Nanobody variants against a MoaD/ThiS family protein

The target is a MoaD/ThiS family protein from Bacillota.

Target sequence: MKVTITLRGTLRKYFGEDKERVYDVPEGCTCDEALKIAGLDYKKIKNFGFVSINNKRVMIYDKLQEGDLLKAFSKVSGG

Starting nanobody (the binder), numbered sequentially rather than by an antibody scheme: QVQLQESGGGLVQAGGSLRLSCTTSGFISDIKIISWFRQAPGEEREFVGEIYVMFDIPRYADSVKGRFTISRDNAKNTFYLQMNSLKTEDTAVYYCARKLDYLVIRGEAYYDPWGQGTQVTVSS

Every structure and effect reported here comes from computational prediction of the interface, not from measurement.

1. Following E50N, predicted binding to the target is enhanced. In the starting binder, E50 of CDR2 lies near target D24, bringing two negative charges together. The neutral asparagine makes no lasting contact with the target, so in this setting the gain probably comes from relieving repulsion. It comes even though binder Y52 loses a hydrogen bond to the D24 backbone. This mutant becomes the current lead.

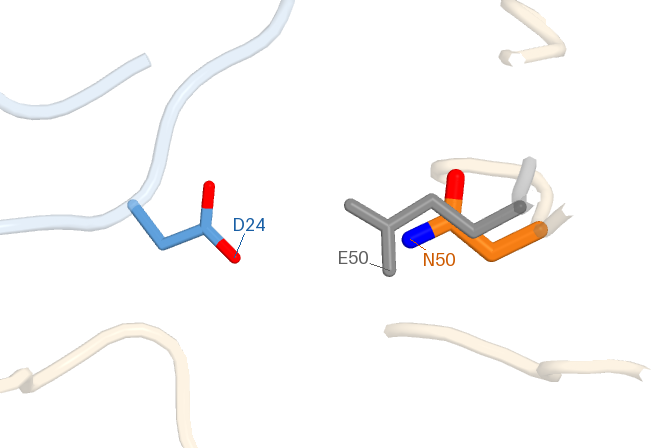
E50N beside target D24, with the old side chain in gray, the new one in orange and the target in blue. These views use one predicted model apiece and draw its polar contacts as dashes; the text counts only contacts that most of the models share.

2. Per the predictions, F55K appears to compromise binding severely. F55, in CDR2, rests against the target's helical residues E33 and I37. Lysine could in principle pair with E33, yet the mutant cannot be placed reliably on the target. This suggests that the site needs the broad nonpolar face of the ring more than a complementary charge. The swap is dropped.

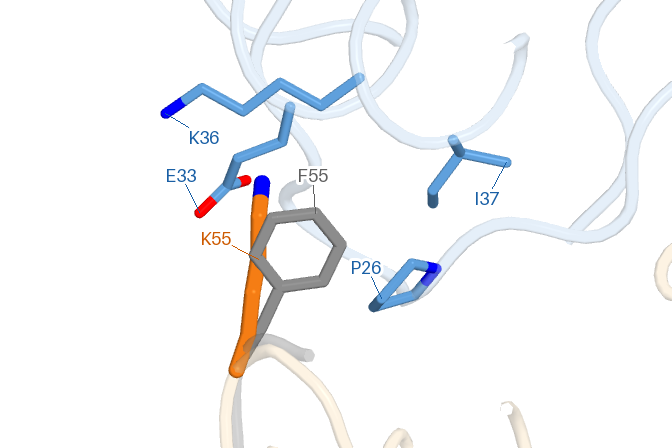
F55K, laid onto the earlier design's pose, with target P26, E33, K36 and I37.

3. If the binder undergoes V104S, its complex with the target is expected to form less readily. V104, in CDR3, lies against target strand residues K2, V22, Y23 and D24 and makes a main-chain hydrogen bond with V22. Serine has the same backbone groups, but the mutant's binding position is uncertain. A small polar side chain probably covers too little of the strand surface, and valine stays.

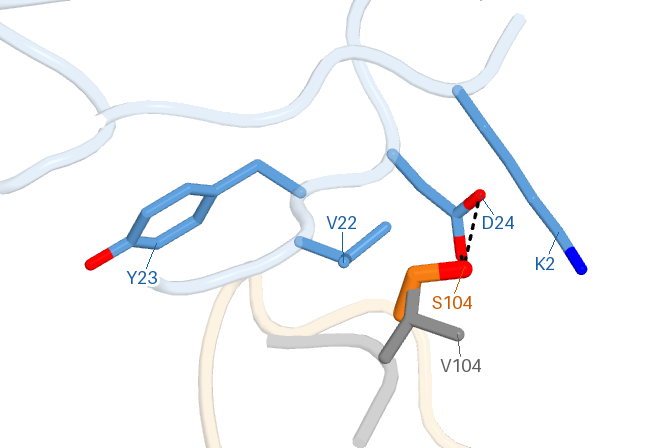
V104S with target K2, V22, Y23 and D24.

4. Grafting Y52F + L103M onto the current lead leaves its modelled grip on the target about the same. In CDR2, F52 keeps the tyrosine's packing against target D24, V25 and P26 but gives up hydrogen bonds to D24 and the V25 backbone. In CDR3, M103 touches target R21 and Y23 as leucine does, while binder F55 gains contact with target P26. The tyrosine hydroxyl seems dispensable, at least in this pairing. Neither swap is carried forward from this mutant.

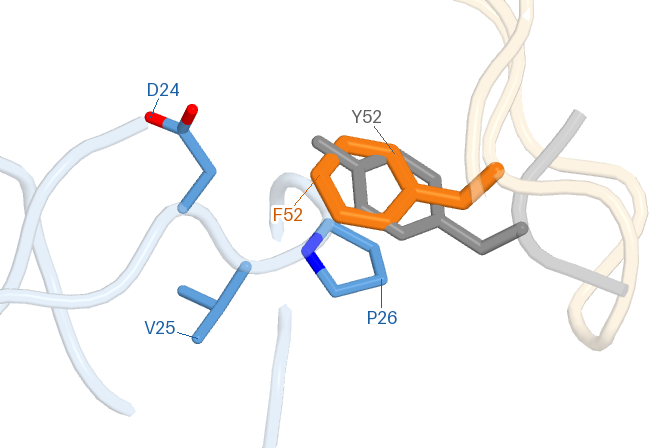
Y52F with target D24, V25 and P26.

5. Following Y52V, predicted binding is greatly reduced. Valine removes both the hydrogen-bonding hydroxyl and the ring that lies across target D24, V25 and P26, and no dependable complex emerges. Since phenylalanine is tolerated in mutant 4, loss of the ring is the likelier cause. The current lead keeps Y52.

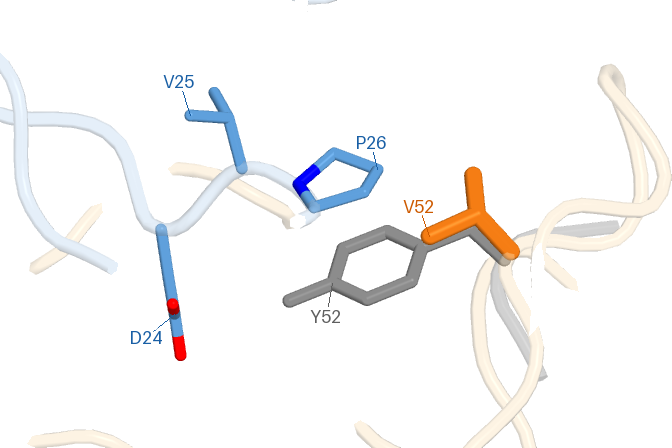
Y52V with target D24, V25 and P26.

6. In the calculations, Y52I appears to compromise binding heavily. Isoleucine offers more nonpolar surface than valine, yet the binder again finds no settled position on the target. Hydrophobicity alone seems insufficient: a branched side chain may be unable to lie against target P26 and its neighbors as a flat ring does. The swap is discarded.

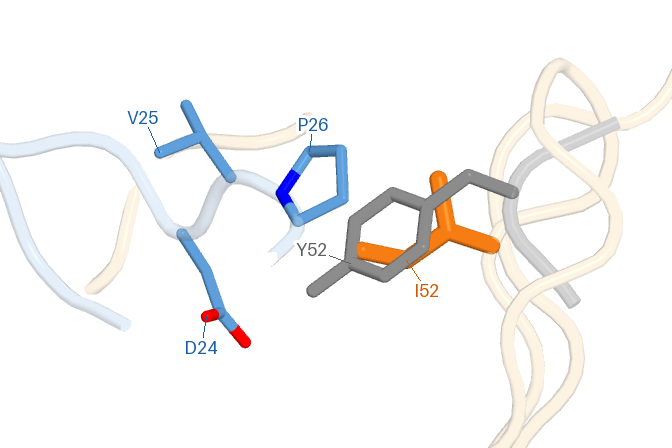
Y52I with target D24, V25 and P26.

7. If the binder undergoes Y102R, the complex is predicted to form far less readily. Y102, in CDR3, contacts both target Y23 on the strand and I37 on the helix, while its backbone hydrogen-bonds to that of target D24. The arginine mutant has no well-defined placement. A flexible, charged side chain probably suits this largely nonpolar spot poorly, and tyrosine is retained.

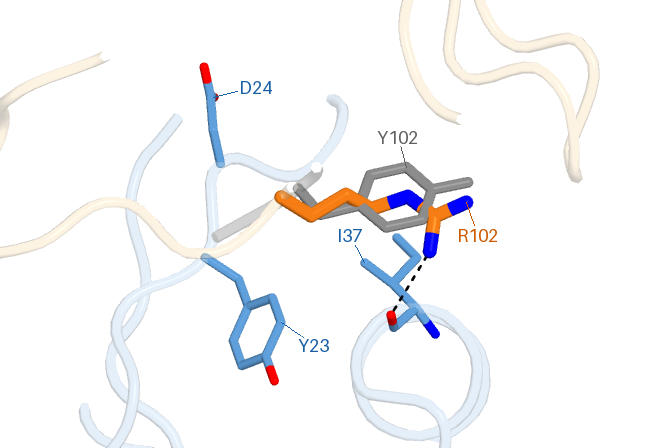
Y102R with target Y23, D24 and I37.

8. Grafting I33Q onto the current lead loosens its predicted grip. Binder I33, in CDR1, only grazes target D24, so its direct contacts do not explain why the mutant's placement becomes uncertain. The isoleucine may help support the neighboring binding loops, although that is conjecture. The swap is not kept.

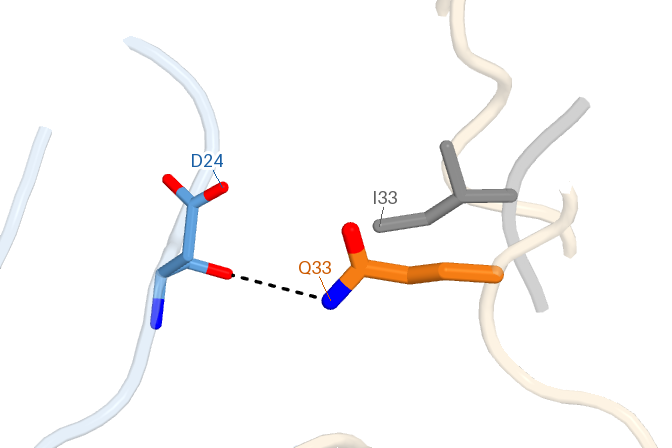
I33Q beside target D24.

9. Following I57R, computed binding is enhanced. I57, in CDR2, leans on target P26. Arginine preserves that contact and adds a salt bridge to target E33. Its length plausibly lets it do both jobs, covering the proline while carrying a positive charge to the acidic residue on the helix. This mutant, which also carries N50, becomes the current lead.

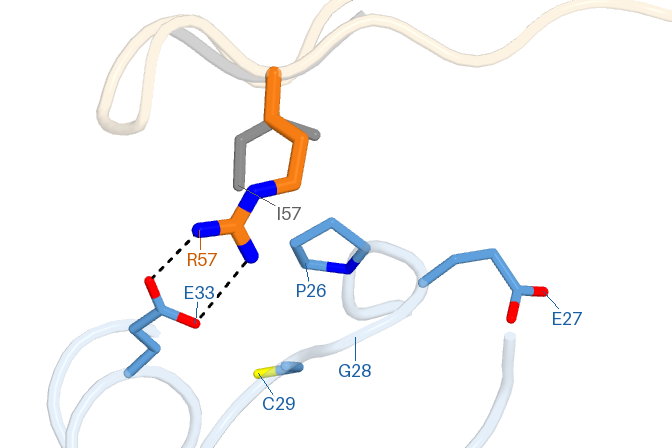
I57R with target P26, E27, G28, C29 and E33.

10. Per the predictions, R57K + Y102G appears to compromise binding severely. In the current lead, R57 engages target P26 and E33, while Y102 touches target I37 and pairs with the D24 backbone. The mutant yields no trustworthy arrangement. Lysine conserves the charge, whereas glycine removes a whole side chain and adds flexibility, so Y102G is the more drastic change chemically, but the two effects cannot be separated here. Both swaps are dropped.

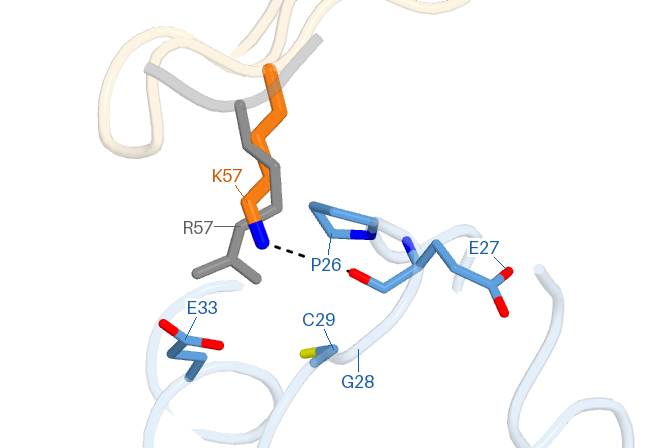
R57K with target P26, E27, G28, C29 and E33.

11. If the binder undergoes L103W, its complex is expected to form less readily. Tryptophan sits against target R21 and Y23 just as leucine does, and binder Y52 even regains its hydrogen bond to the backbone of target D24. The contacts therefore do not account for the decline, though the bulky indole may fit less comfortably. Leucine stays.

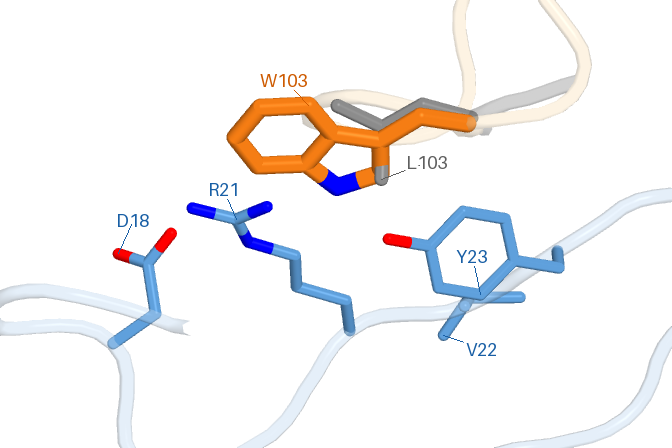
L103W with target D18, R21, V22 and Y23.

12. Grafting Y102M onto the current lead greatly loosens its modelled grip. Methionine is nonpolar and could in principle keep both the contact with target I37 and the main-chain bond to target D24, but the binder can no longer be positioned with confidence. The size and rigidity of the tyrosine seem to matter beyond simple hydrophobicity. The current lead is unchanged.

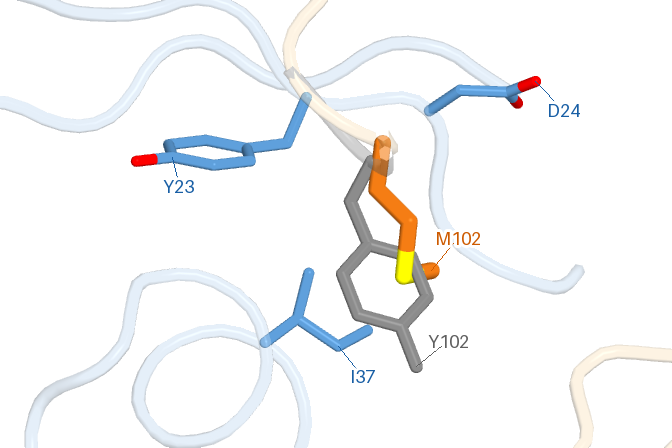
Y102M with target Y23, D24 and I37.

13. Following Y52F + V104R, predicted binding is enhanced. F52 still covers target D24, V25 and P26, without the tyrosine's hydrogen bonds. R104 keeps the main-chain bond to target V22 and the packing against K2, V22 and D24, loses contact with Y23, and adds a salt bridge to D24. That bridge may outweigh the arginine's closeness to the positive charge of target K2, although neither swap is tested alone. Both pass into the current lead.

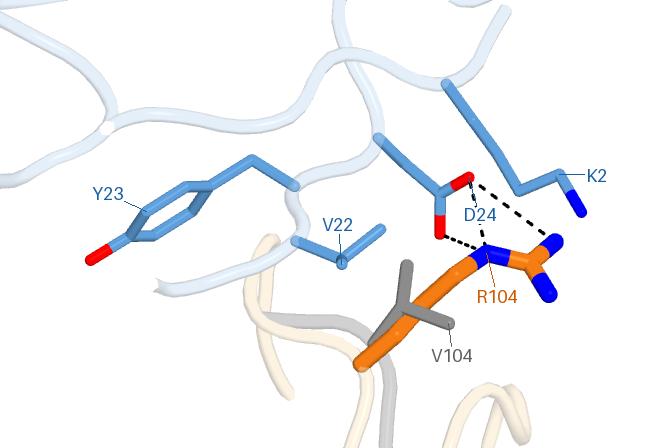
V104R with target K2, V22, Y23 and D24.

14. In the calculations, F55T appears to compromise binding sharply. In the current lead, F55 spans target P26 in the loop and E33 and I37 on the helix. With threonine, no reliable binding geometry is found. The short side chain probably cannot bridge these residues, and together with F55K this points to a need for a large nonpolar group. F55 is retained.

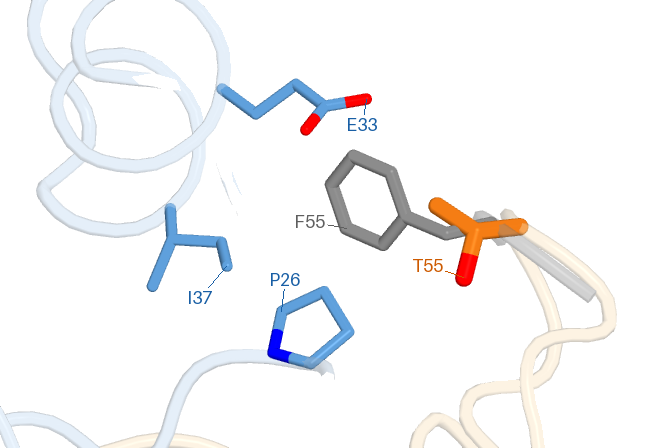
F55T, laid onto the earlier design's pose, with target P26, E33 and I37.

15. If the binder undergoes N50E, its complex is predicted to form more readily. Neither residue makes a persistent contact with the target here, so the contacts offer no explanation. The swap reverses that of mutant 1, but in a binder that has since acquired F52, R57 and R104, and the glutamate no longer shows a close approach to target D24. One possibility is that the added positive charge now favors an acidic residue at this position. E50 returns to the current lead.

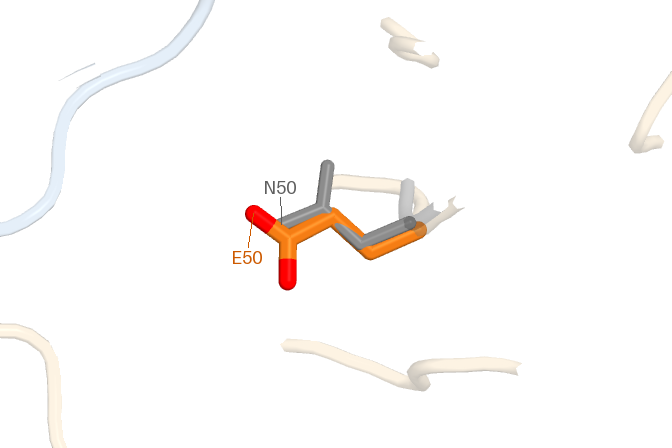
N50E, with no target residue near enough to be drawn.

16. Grafting R104A onto the current lead greatly loosens its predicted grip. Alanine keeps the main-chain bond to target V22 and still touches K2 and V22, but the packing and salt bridge with D24 disappear. Elsewhere in the binder, K99 stops packing against target D24, F55 leaves P26, and R57 loses a hydrogen bond to the E27 backbone. New contacts from binder F52 to target I37 and binder Y102 to target Y23 do not compensate. As with serine, a small side chain seems inadequate here, and arginine stays.

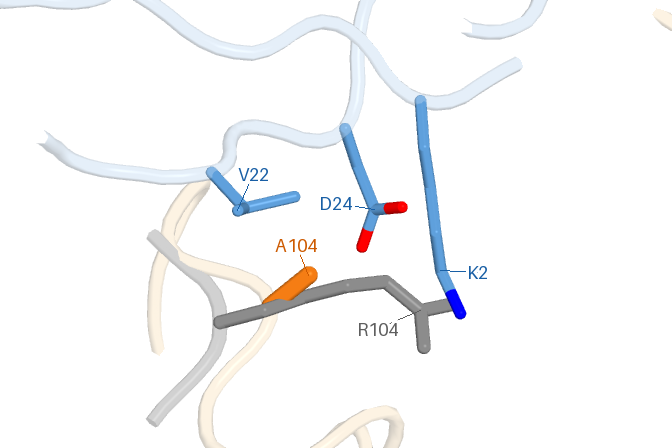
R104A with target K2, V22 and D24.

17. Following Y102R, now made in the updated lead, computed binding is greatly reduced. The binder shifts on the target. R102 forms a salt bridge with target D18 and lies against Y23 and the like-charged R21, giving up the I37 contact and the main-chain bond to D24. Binder D101 takes over that bond, and binder E50 comes near the negative charge of D24. Binder L103 trades target R21 for K2, while F55 and R57 lose their links to target P26 and E27, respectively. One new ion pair seems a poor exchange for this displacement, and the swap is rejected.

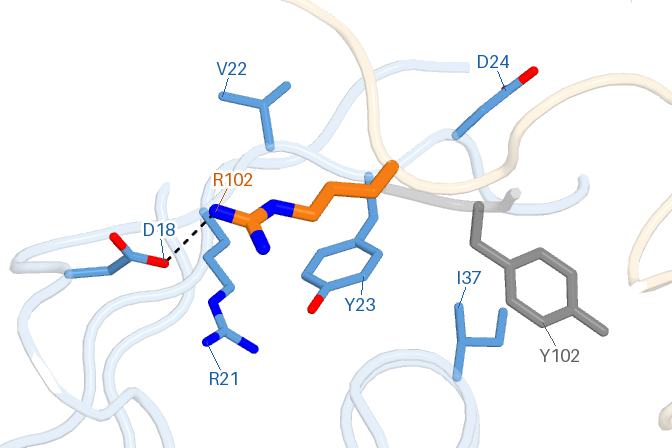
Y102R with target D18, R21, V22, Y23, D24 and I37.

18. Per the predictions, R57L + Y102N appears to compromise binding severely. Leucine cannot reproduce the arginine's salt bridge to target E33 or donate a side-chain hydrogen bond to the E27 backbone, and asparagine offers little nonpolar surface to target I37. The mutant's position is unresolved. Either swap could contribute, given the single swaps at these sites, and neither is kept.

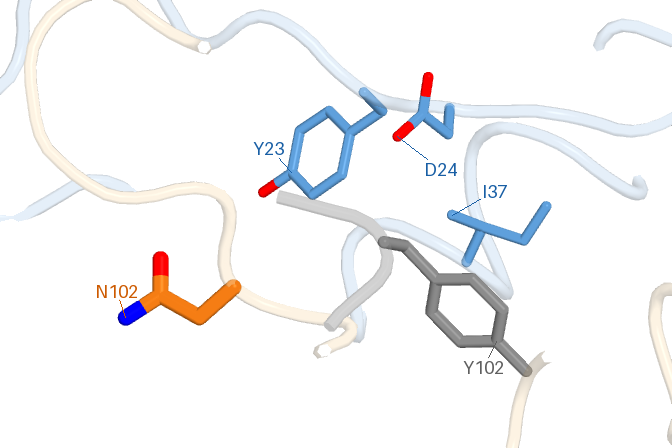
Y102N, laid onto the earlier design's pose, with target Y23, D24 and I37.

19. If the binder undergoes R57K + D101H, its complex is expected to form less readily. K57 keeps the contact with target P26 and the salt bridge to E33, but hydrogen-bonds to the backbone of G28 instead of E27. Position 101, in CDR3, has no stable target contact before or after. Binder F55 loses target P26, while binder F52 reaches target I37 and binder K65 pairs with target E27. These mixed changes do not show which swap is responsible, and both are dropped.

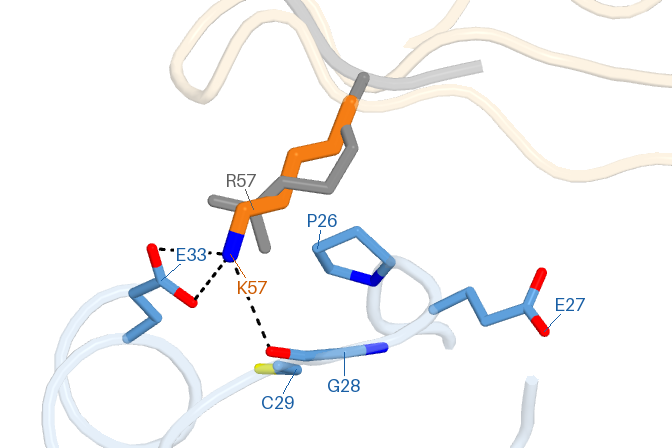
R57K with target P26, E27, G28, C29 and E33.

The best design overall is mutant 15, which differs from the start by Y52F + I57R + V104R, position 50 having returned to glutamate. Its predicted binding is far better than that of the starting nanobody, and its interface is modelled with confidence.

Final sequence: QVQLQESGGGLVQAGGSLRLSCTTSGFISDIKIISWFRQAPGEEREFVGEIFVMFDRPRYADSVKGRFTISRDNAKNTFYLQMNSLKTEDTAVYYCARKLDYLRIRGEAYYDPWGQGTQVTVSS

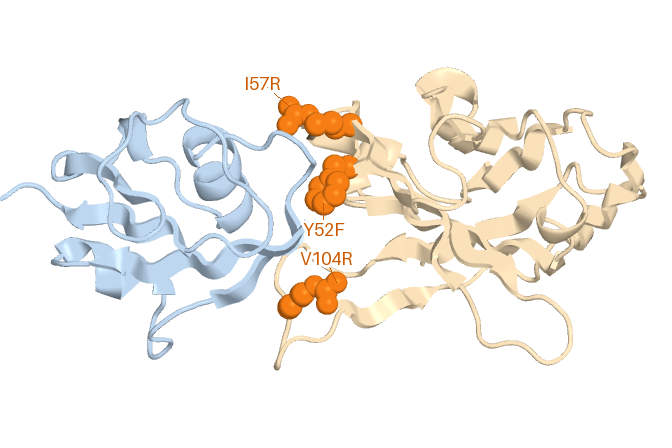
The whole final complex, with the target in pale blue, the binder in pale orange and the side chains that differ from the start as orange spheres.

Against this target, the predictions favor three aromatic binder residues, at 52, 55 and 102. Position 52 lies over target D24, V25 and P26 and accepts phenylalanine or tyrosine. F55 bridges target P26 and the helix at E33 and I37, while Y102 meets I37. CDR3 also pairs with the target strand, through main-chain bonds from binder 102 to target D24 and from binder 104 to target V22. Between them, a medium-sized nonpolar residue such as L103 suits target R21 and Y23.

Around this core, the predictions favor long, positively charged side chains that preserve packing while reaching an acidic partner: binder R57 for target E33, and binder R104 alongside K99 for target D24. Binder R59 adds contact with target E27. The preference at binder position 50 depends on context, with asparagine favored in the starting sequence and glutamate once F52, R57 and R104 are present.

The changes to avoid in the binder are non-aromatic replacements at 52, 55 or 102, even hydrophobic ones or those offering a salt bridge, along with serine or alanine at 104, tryptophan at 103 and glutamine in place of I33.